Target, an AbiEii nucleotidyl transferase toxin (type IV toxin-antitoxin system) from Propionibacteriales, possibly a single domain: MLEEPLPQVVGDLDQLASPWALVGGLAVCARAEPRPTADIDIAVAVPDDRAATACVDSMITAGYRSRESIVHDQTGRLATVRLLAPVGEDVAVDLFFASSGVEAEVVAGAETLQIPPGVPVPVARIGHLIAVKLLWRSSAKRDRDLRALIERAGAEDVGDARCLLVAITERGYHRGRDLEAALDGWLGTDQ

Starting design, a 64-residue minibinder: MLTVDDISREDLAEVLKYGELRELFDKYEEIPPSEIAKRLKEVYEEFKAEGNNDLLYRVEIVED

Predicted complex (target, then binder):
């Protein structure tokens, strides 16, 4: 359960100079369907790797241990850094800087929600969560999350998703895939 | 006890394509992350030497 580490992690994230938002499984829990999740996933809006590195350095100073980083090969940018929180049993906190090409948009659109045990957290919008889930490899967990999000999505959320997928593609993060066709397949599928 | 040699090349290739390390580290949790990252680096370089342009991600390890 993330109740104990979440308030401390949020407090540390609030010290960053860069704005951020909750994404991934915990964000899906907040937006669609509550369920257990093990990791904390954070999108961080940074203009360059200097700002990204400053965010990582801030977390390390707060006691986090860095484990690995992922670089987006085509752009050379720092995509993701996995940190281990100094509380709990080494809860993973993943910072996403340039893994989708649209972290800034996700962060800018985020809405503050109360996450148990009553922590105010900026949480990505449903349409933005759909878009970034479509970017990742298909899996049982991803597909379950997509289904839950799409069930809750209205027309505005679908528009948000499509807009973001266009941007992901224009910025070269689509991994050679037709992301809008993927969205259309999910929207047209009897489920 | 699993070793880095037990990691399938298919699993490594999919990480390099999608950049999702979480499932790999969970599946091979007995193997130190630095050894997995080293193996990923080796496979990445092999794909580049073979002229494979499909890979989108490189992994850099910091600490175990």
């Amino acid at each position: 359960m993330l109740e104990e580490p979440l308030p401390q992690v949020v407090g540390d994230l609030d010290q960053l100079a860069s704005p951020w938002a909750l994404v991934g499984g915990l964000a899906v829990c907040a937006r669609a369907e509550p369920r257990p999740t093990a990791d904390i996933d954070i999108a961080v809006a940074v203009p360059d790797d200097r700002a990204a590195t400053a965010c990582v350095d801030s977390m390390i100073t707060a006691g986090y241990r860095s484990r690995e980083s992922i670089v987006h090969d085509q752009t050379g940018r720092l995509a993701t850094v996995r940190l281990l929180a100094p509380v709990g049993e080494d809860v993973a906190v993943d910072l996403f800087f340039a893994s989708s090409g649209v972290e800034a948009e996700v962060v800018a659109g985020a809405e503050t929600l109360q996450i148990p045990p009553g922590v105010p957290v900026p949480v990505a919008r449903i349409g933005h969560l759909i878009a970034v889930k479509l970017l990742w490899r298909s899996s049982a967990k991803r597909d379950r999350d997509l289904r839950a999000l799409i069930e809750r999505a209205g027309a505005e959320d679908v528009g948000d998703a499509r807009c973001l997928l266009v941007a992901i593609t224009e910025r070269g993060y689509h991994r050679g895939r037709d992301l809008e066709a993927a969205l259309d397949g999910w929207l047209g599928t009897d489920q | 006890m699993l070793t880095v040699d037990d990691i399938s090349r298919e699993d490594l290739a999919e990480v390099l394509k999608y950049g999702e390390l979480r499932e790999l580290f969970d599946k091979y949790e007995e193997i130190p992350p630095s050894e997995i990252a080293k193996r990923l680096k080796e496979v990445y370089e092999e794909f580049k030497a073979e002229g494979n342009n499909d890979l989108l991600y490189r992994v850099e390890i910091v600490e175990d």

The target site includes a strand from Arg65 to His72, followed by Asp73. It also offers an acidic cluster (Asp39, Asp41, Asp94) near Phe96 and Arg82, and the basic residues Arg137, Lys141 and Arg175. Every structure and outcome here is a computed prediction, untested by experiment. Each trial alters the current lead, initially the starting design.

## Trial 1: position 56

Binder loop residue Leu56 makes a backbone hydrogen bond with target Asp73. With proline in its place, how would affinity compare?

Result: Predicted affinity is lower, and the lead stands. The variant cannot be placed reliably on the target. Proline restricts the backbone and lacks an amide hydrogen, either of which could upset this pairing.

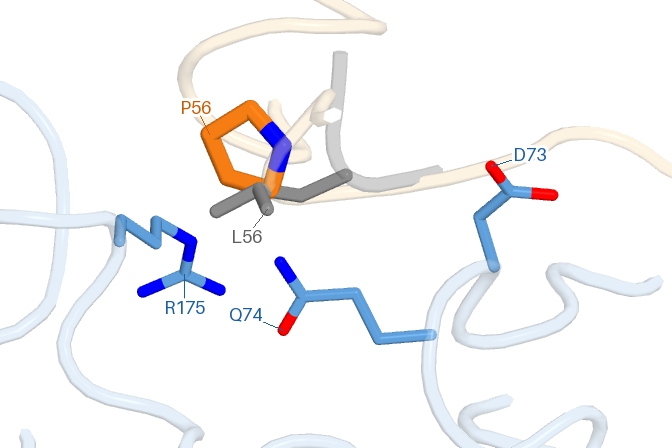
Proline in place of Leu56, overlaid on the earlier pose near target Asp73, with the old side chain gray, the new one orange and target residues blue. Each close-up shows one of several predicted models, with close polar atoms joined by dashes; the text counts only contacts that most of the models share.

## Trial 2: position 57

Tyr57, on the binder's strand, rests against target Ile70 and His72. What does phenylalanine here do to complex formation?

Result: Complex formation is predicted to be disfavored, and the lead stays. No dependable pose emerges. Only a hydroxyl is removed, so it may matter, though the contacts do not show how.

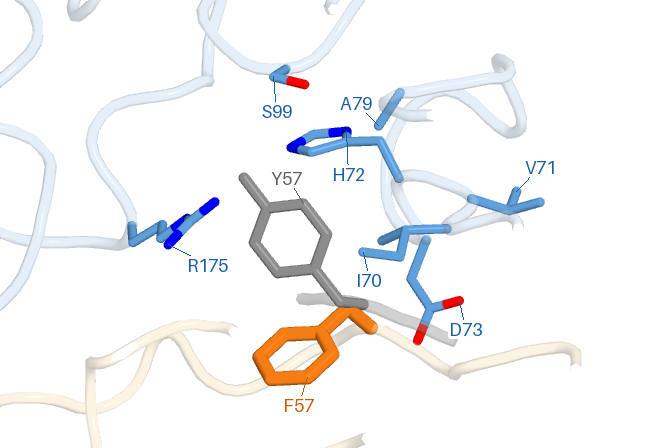
Phenylalanine in place of Tyr57, with target Ile70, Val71 and His72.

## Trial 3: position 20

Binder loop residue Glu20 has no lasting target contact. Should we worry about glycine in its place?

Result: No, predicted binding improves, and this becomes the current lead. Gly20 only grazes target Trp136, but binder Arg22, Asp26 and Lys27 gain contacts with target Phe96, Lys141 and Ser139, respectively. Glycine's flexibility may let the following helix settle closer.

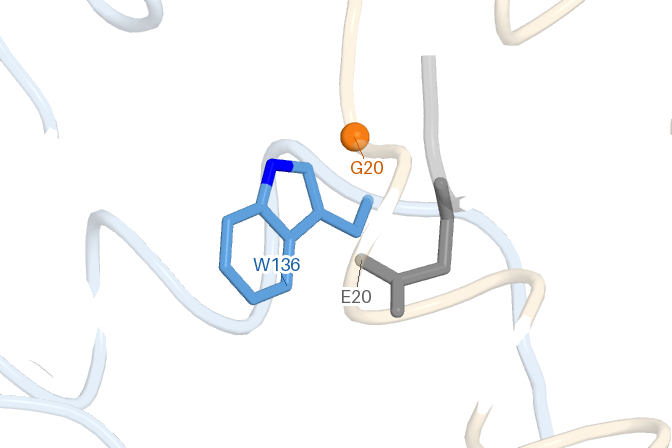
Glycine in place of Glu20, with target Trp136.

## Trial 4: position 18

Tyr18, in the binder's first helix, lies against target Arg175. Imagine glutamate in its place: how would affinity compare?

Result: Predicted affinity falls, so the lead is unchanged. Glu18 still touches target Arg175 but forms no salt bridge. An aromatic ring may suit arginine's flat face better.

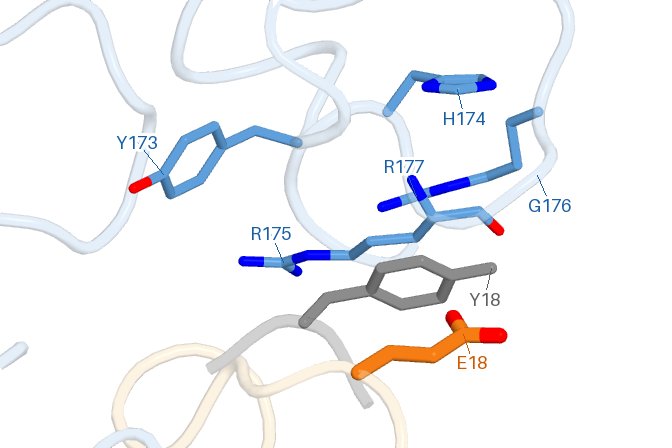
Glutamate in place of Tyr18, with target Tyr173, Arg175 and Arg177.

## Trial 5: position 59

Val59, on the binder's strand, contacts target Ile70. How does complex formation respond to tyrosine in its place?

Result: It is predicted to be strongly disfavored, and the substitution is dropped. The binder's placement becomes uncertain. Tyrosine is probably too large for the space valine fills.

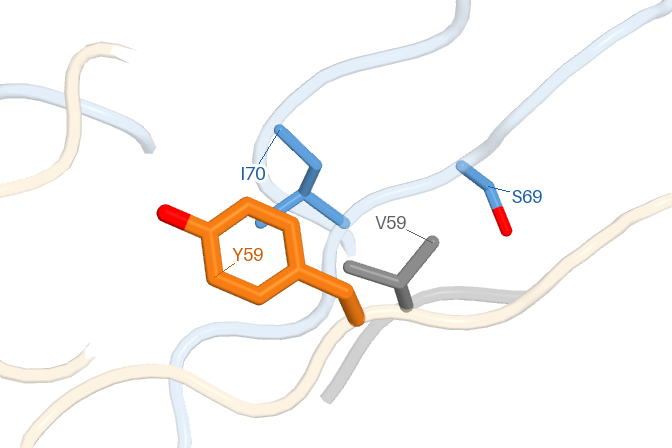
Tyrosine in place of Val59, with target Ser69 and Ile70.

## Trial 6: position 60

Binder strand residue Glu60 pairs its backbone with target Ser69 and touches target Val71. Is alanine here cause for concern?

Result: Yes, binding is predicted to worsen, and Glu60 stays. No reliable pose is found. Alanine could keep the backbone bond, so lost side-chain packing or its weaker preference for strands may be responsible.

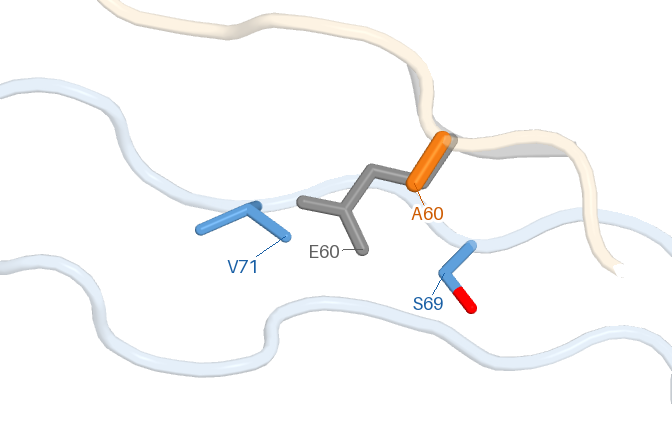
Alanine in place of Glu60, with target Ser69 and Val71.

## Trial 7: positions 21, 44 and 56

Binder Leu21, in the second helix, touches target Ile70. Binder Tyr44, in the third, hydrogen-bonds to target Asp73, as does the backbone of binder Leu56. How would affinity compare with valine in place of Leu21, leucine in place of Tyr44 and valine in place of Leu56?

Result: Predicted affinity is far lower, and none is kept. The complex has no trustworthy pose. Leucine cannot supply tyrosine's side-chain hydrogen bond, but no single substitution can be blamed.

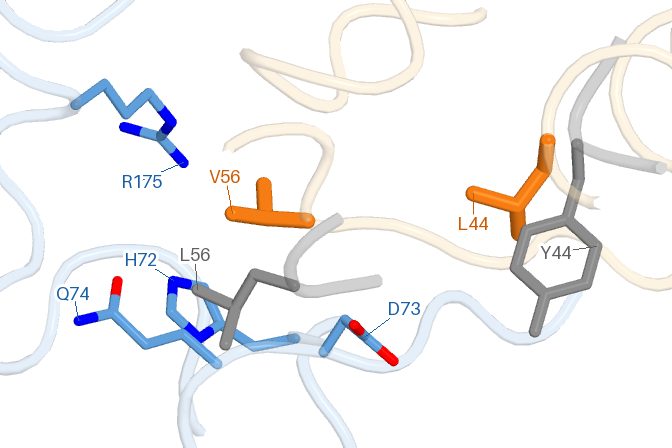
Valine in place of Leu56 and leucine in place of Tyr44, with target His72, Asp73 and Gln74.

## Trial 8: position 22

Arg22, in the binder's second helix, touches target Asp39, Asp41 and Phe96, forms a salt bridge with Asp39, and sits near the like-charged target Arg82. What does lysine here do to complex formation?

Result: It is predicted to be strongly favored, giving a new lead. Lys22 forms salt bridges with target Asp39 and Asp41 and touches Asp94 and Phe96. Binder Phe25 gains contact with target Glu68, while binder Pro33 and Ala37 lose their contacts. Removing arginine's bulky tip from beside target Arg82 may ease the fit.

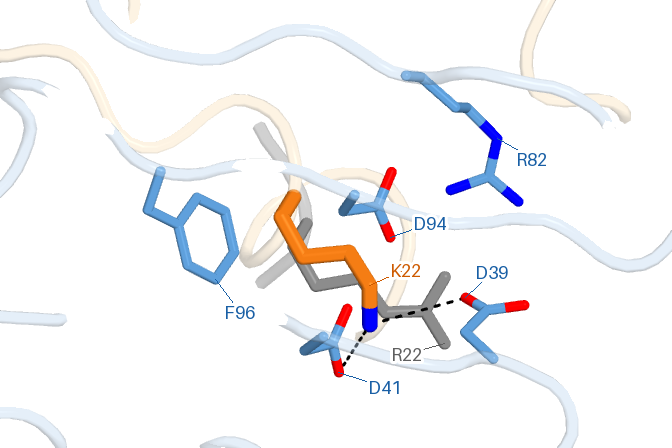
Lysine in place of Arg22, with target Asp39, Asp41, Arg82, Asp94 and Phe96.

## Trial 9: position 18

In this lead, binder Tyr18 still rests on target Arg175. Should we worry about glutamate in its place now?

Result: Yes, predicted binding is much worse, and Tyr18 stays. Glu18 touches target Arg175 and gains a hydrogen bond involving backbone, but binder Lys22 loses its packing on target Asp94 and Phe96, and binder Glu14 its salt bridge to target Arg177. The ring may help position the surrounding interface.

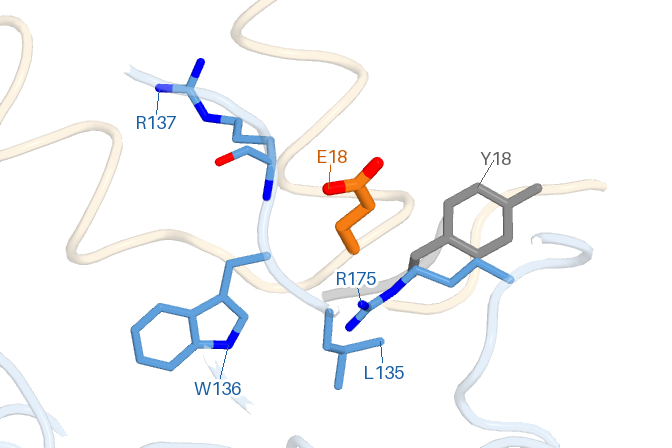
Glutamate in place of Tyr18, with target Trp136, Arg137 and Arg175.

## Trial 10: position 22

Binder Lys22 forms salt bridges with target Asp39 and Asp41 and touches Asp94 and Phe96. With serine in its place, how would affinity compare?

Result: Predicted affinity is comparable, and the lead keeps lysine. Ser22 gives up the salt bridges but hydrogen-bonds to target Asp94 and still touches Phe96. Positive charge appears dispensable, so avoiding arginine's bulk may matter more.

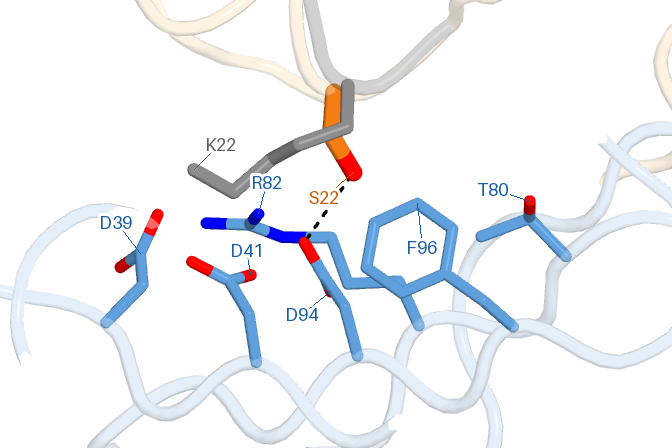
Serine in place of Lys22, with target Asp39, Asp41, Asp94 and Phe96.

## Trial 11: position 34

Ser34, in the binder's third helix, only brushes target Glu68. How does arginine in its place affect complex formation?

Result: Complex formation is predicted to be favored, and this becomes the lead. Arg34 forms a salt bridge with target Glu68 and lies against target Arg67. Binder Glu23 gains a hydrogen bond to the backbone of target Arg137, though binder Lys22 loses some packing. Reaching Glu68 probably outweighs the repulsion from Arg67.

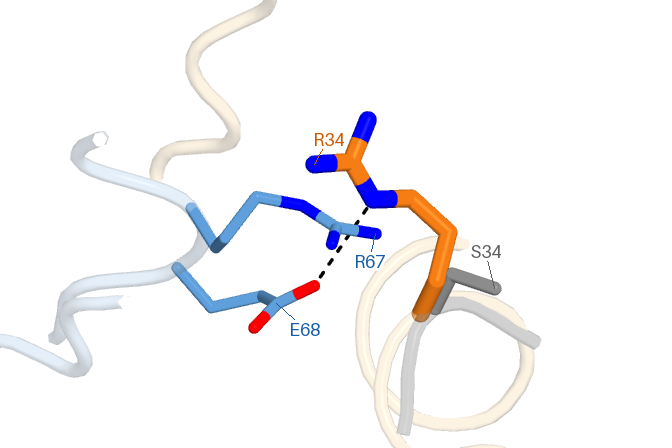
Arginine in place of Ser34, with target Arg67 and Glu68.

## Trial 12: position 19

Binder loop residue Gly19 lightly touches target Ile70 and Arg175. Is methionine here cause for concern?

Result: Yes, binding is predicted to worsen sharply, so Gly19 stays. The variant has no reliable pose. There may be no room for a side chain, or the loop may need a bend that glycine allows.

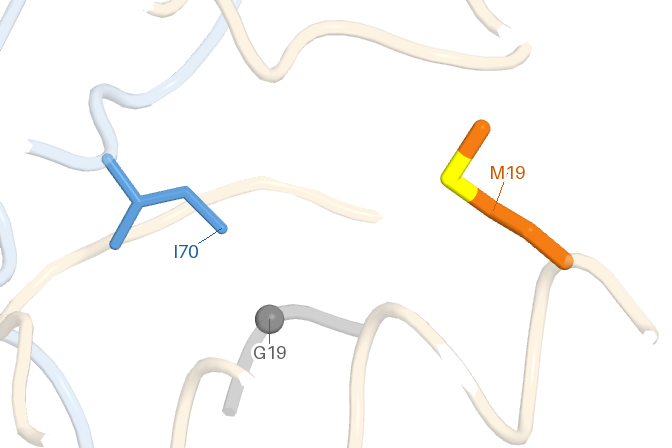
Methionine in place of Gly19, overlaid on the earlier pose near target Ile70.

## Trial 13: position 29

Binder loop residue Glu29 lies against target Lys141 and forms a salt bridge with it. Imagine aspartate in its place: how would affinity compare?

Result: Predicted affinity is roughly unchanged, and the lead stands. Asp29 keeps the salt bridge, while binder Asp26 loses its own to target Lys141. Either acid seems able to reach.

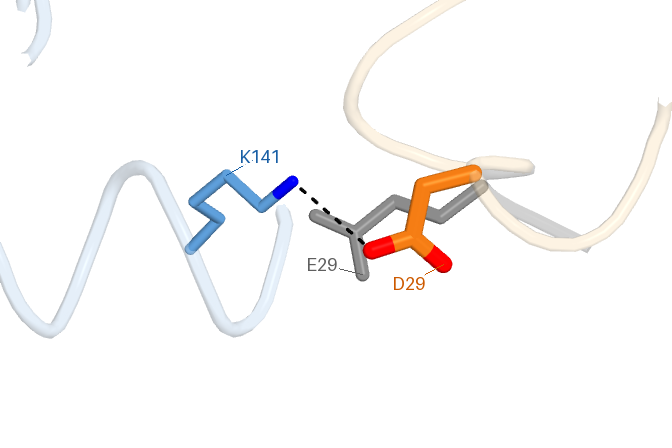
Aspartate in place of Glu29, with target Lys141.

## Trial 14: positions 14, 29 and 56

Binder Glu14, in the first helix, and Glu29 form salt bridges with target Arg137 and Lys141, respectively. Binder Leu56 pairs its backbone with target Asp73. What happens to complex formation with aspartate in place of both glutamates and glycine in place of Leu56?

Result: It is predicted to be favored, and all three enter the lead. Both salt bridges and the backbone bond persist. Binder Gly20 gains a backbone hydrogen bond to target Arg137, while binder Asp26 loses contact with target Lys141. Asp29 alone made little difference, which points toward the other two or the combination, without isolating either.

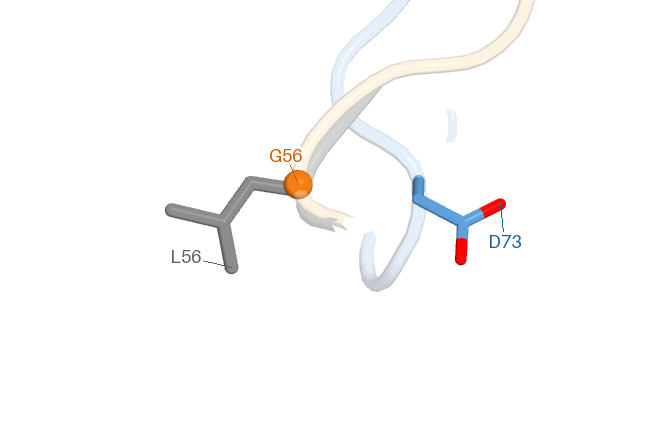
Glycine in place of Leu56, with target Asp73.

## Trial 15: position 55

Binder loop residue Leu55 makes only glancing contact with target Asp73. Should we worry about isoleucine in its place?

Result: No, predicted binding is about the same, and Leu55 stays. Ile55 sits more firmly against target Asp73, and binder Tyr18 gains a hydrogen bond to the backbone of target Arg175, but binder Phe25 loses contact with target Glu68. These and other small shifts may offset one another.

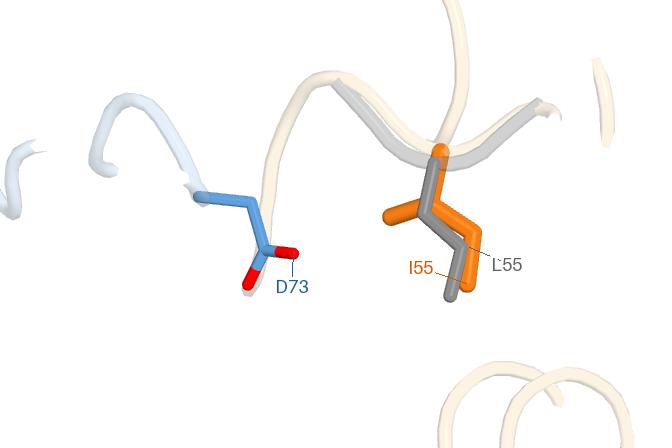
Isoleucine in place of Leu55, with target Asp73.

## What this target wants

The best design comes from trial 14 and carries Asp14, Gly20, Lys22, Asp29, Arg34 and Gly56. It is predicted to bind far better than the starting design, with a confidently modelled interface.

Final sequence: MLTVDDISREDLADVLKYGGLKELFDKYDEIPPREIAKRLKEVYEEFKAEGNNDLGYRVEIVED

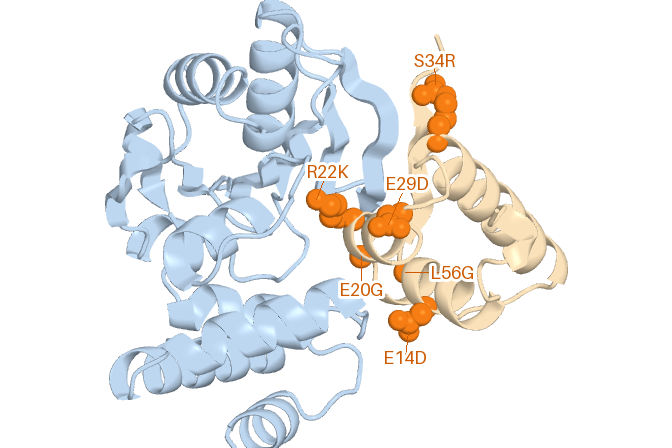
The final complex, with the target pale blue, the binder pale orange and side chains that differ from the start as orange spheres.

The predictions favor a binder strand paired along the target's edge, with backbone bonds from binder positions 56, 58, 60 and 62 to target Asp73, Val71, Ser69 and Arg67. They favor keeping binder Tyr57, Val59 and Leu21 around target Ile70, Glu60 on the strand, and Tyr44 and Arg58 beside target Asp73, although Leu21 and Tyr44 change only in a group and Arg58 is never varied.

Near target Arg137 and Arg175, they favor binder Tyr18 followed by two glycines, which both hydrogen-bond through their backbones to Arg137 in the final model. Acids at binder positions 14, 23 and 29 meet the target's basic residues, and arginine at 34 reaches target Glu68. Facing the target's acidic cluster, lysine or serine at binder position 22 is preferred to arginine.

The predictions argue against glutamate at binder position 18, bulk at 19 or 59, proline at 56, phenylalanine at 57 and alanine at 60.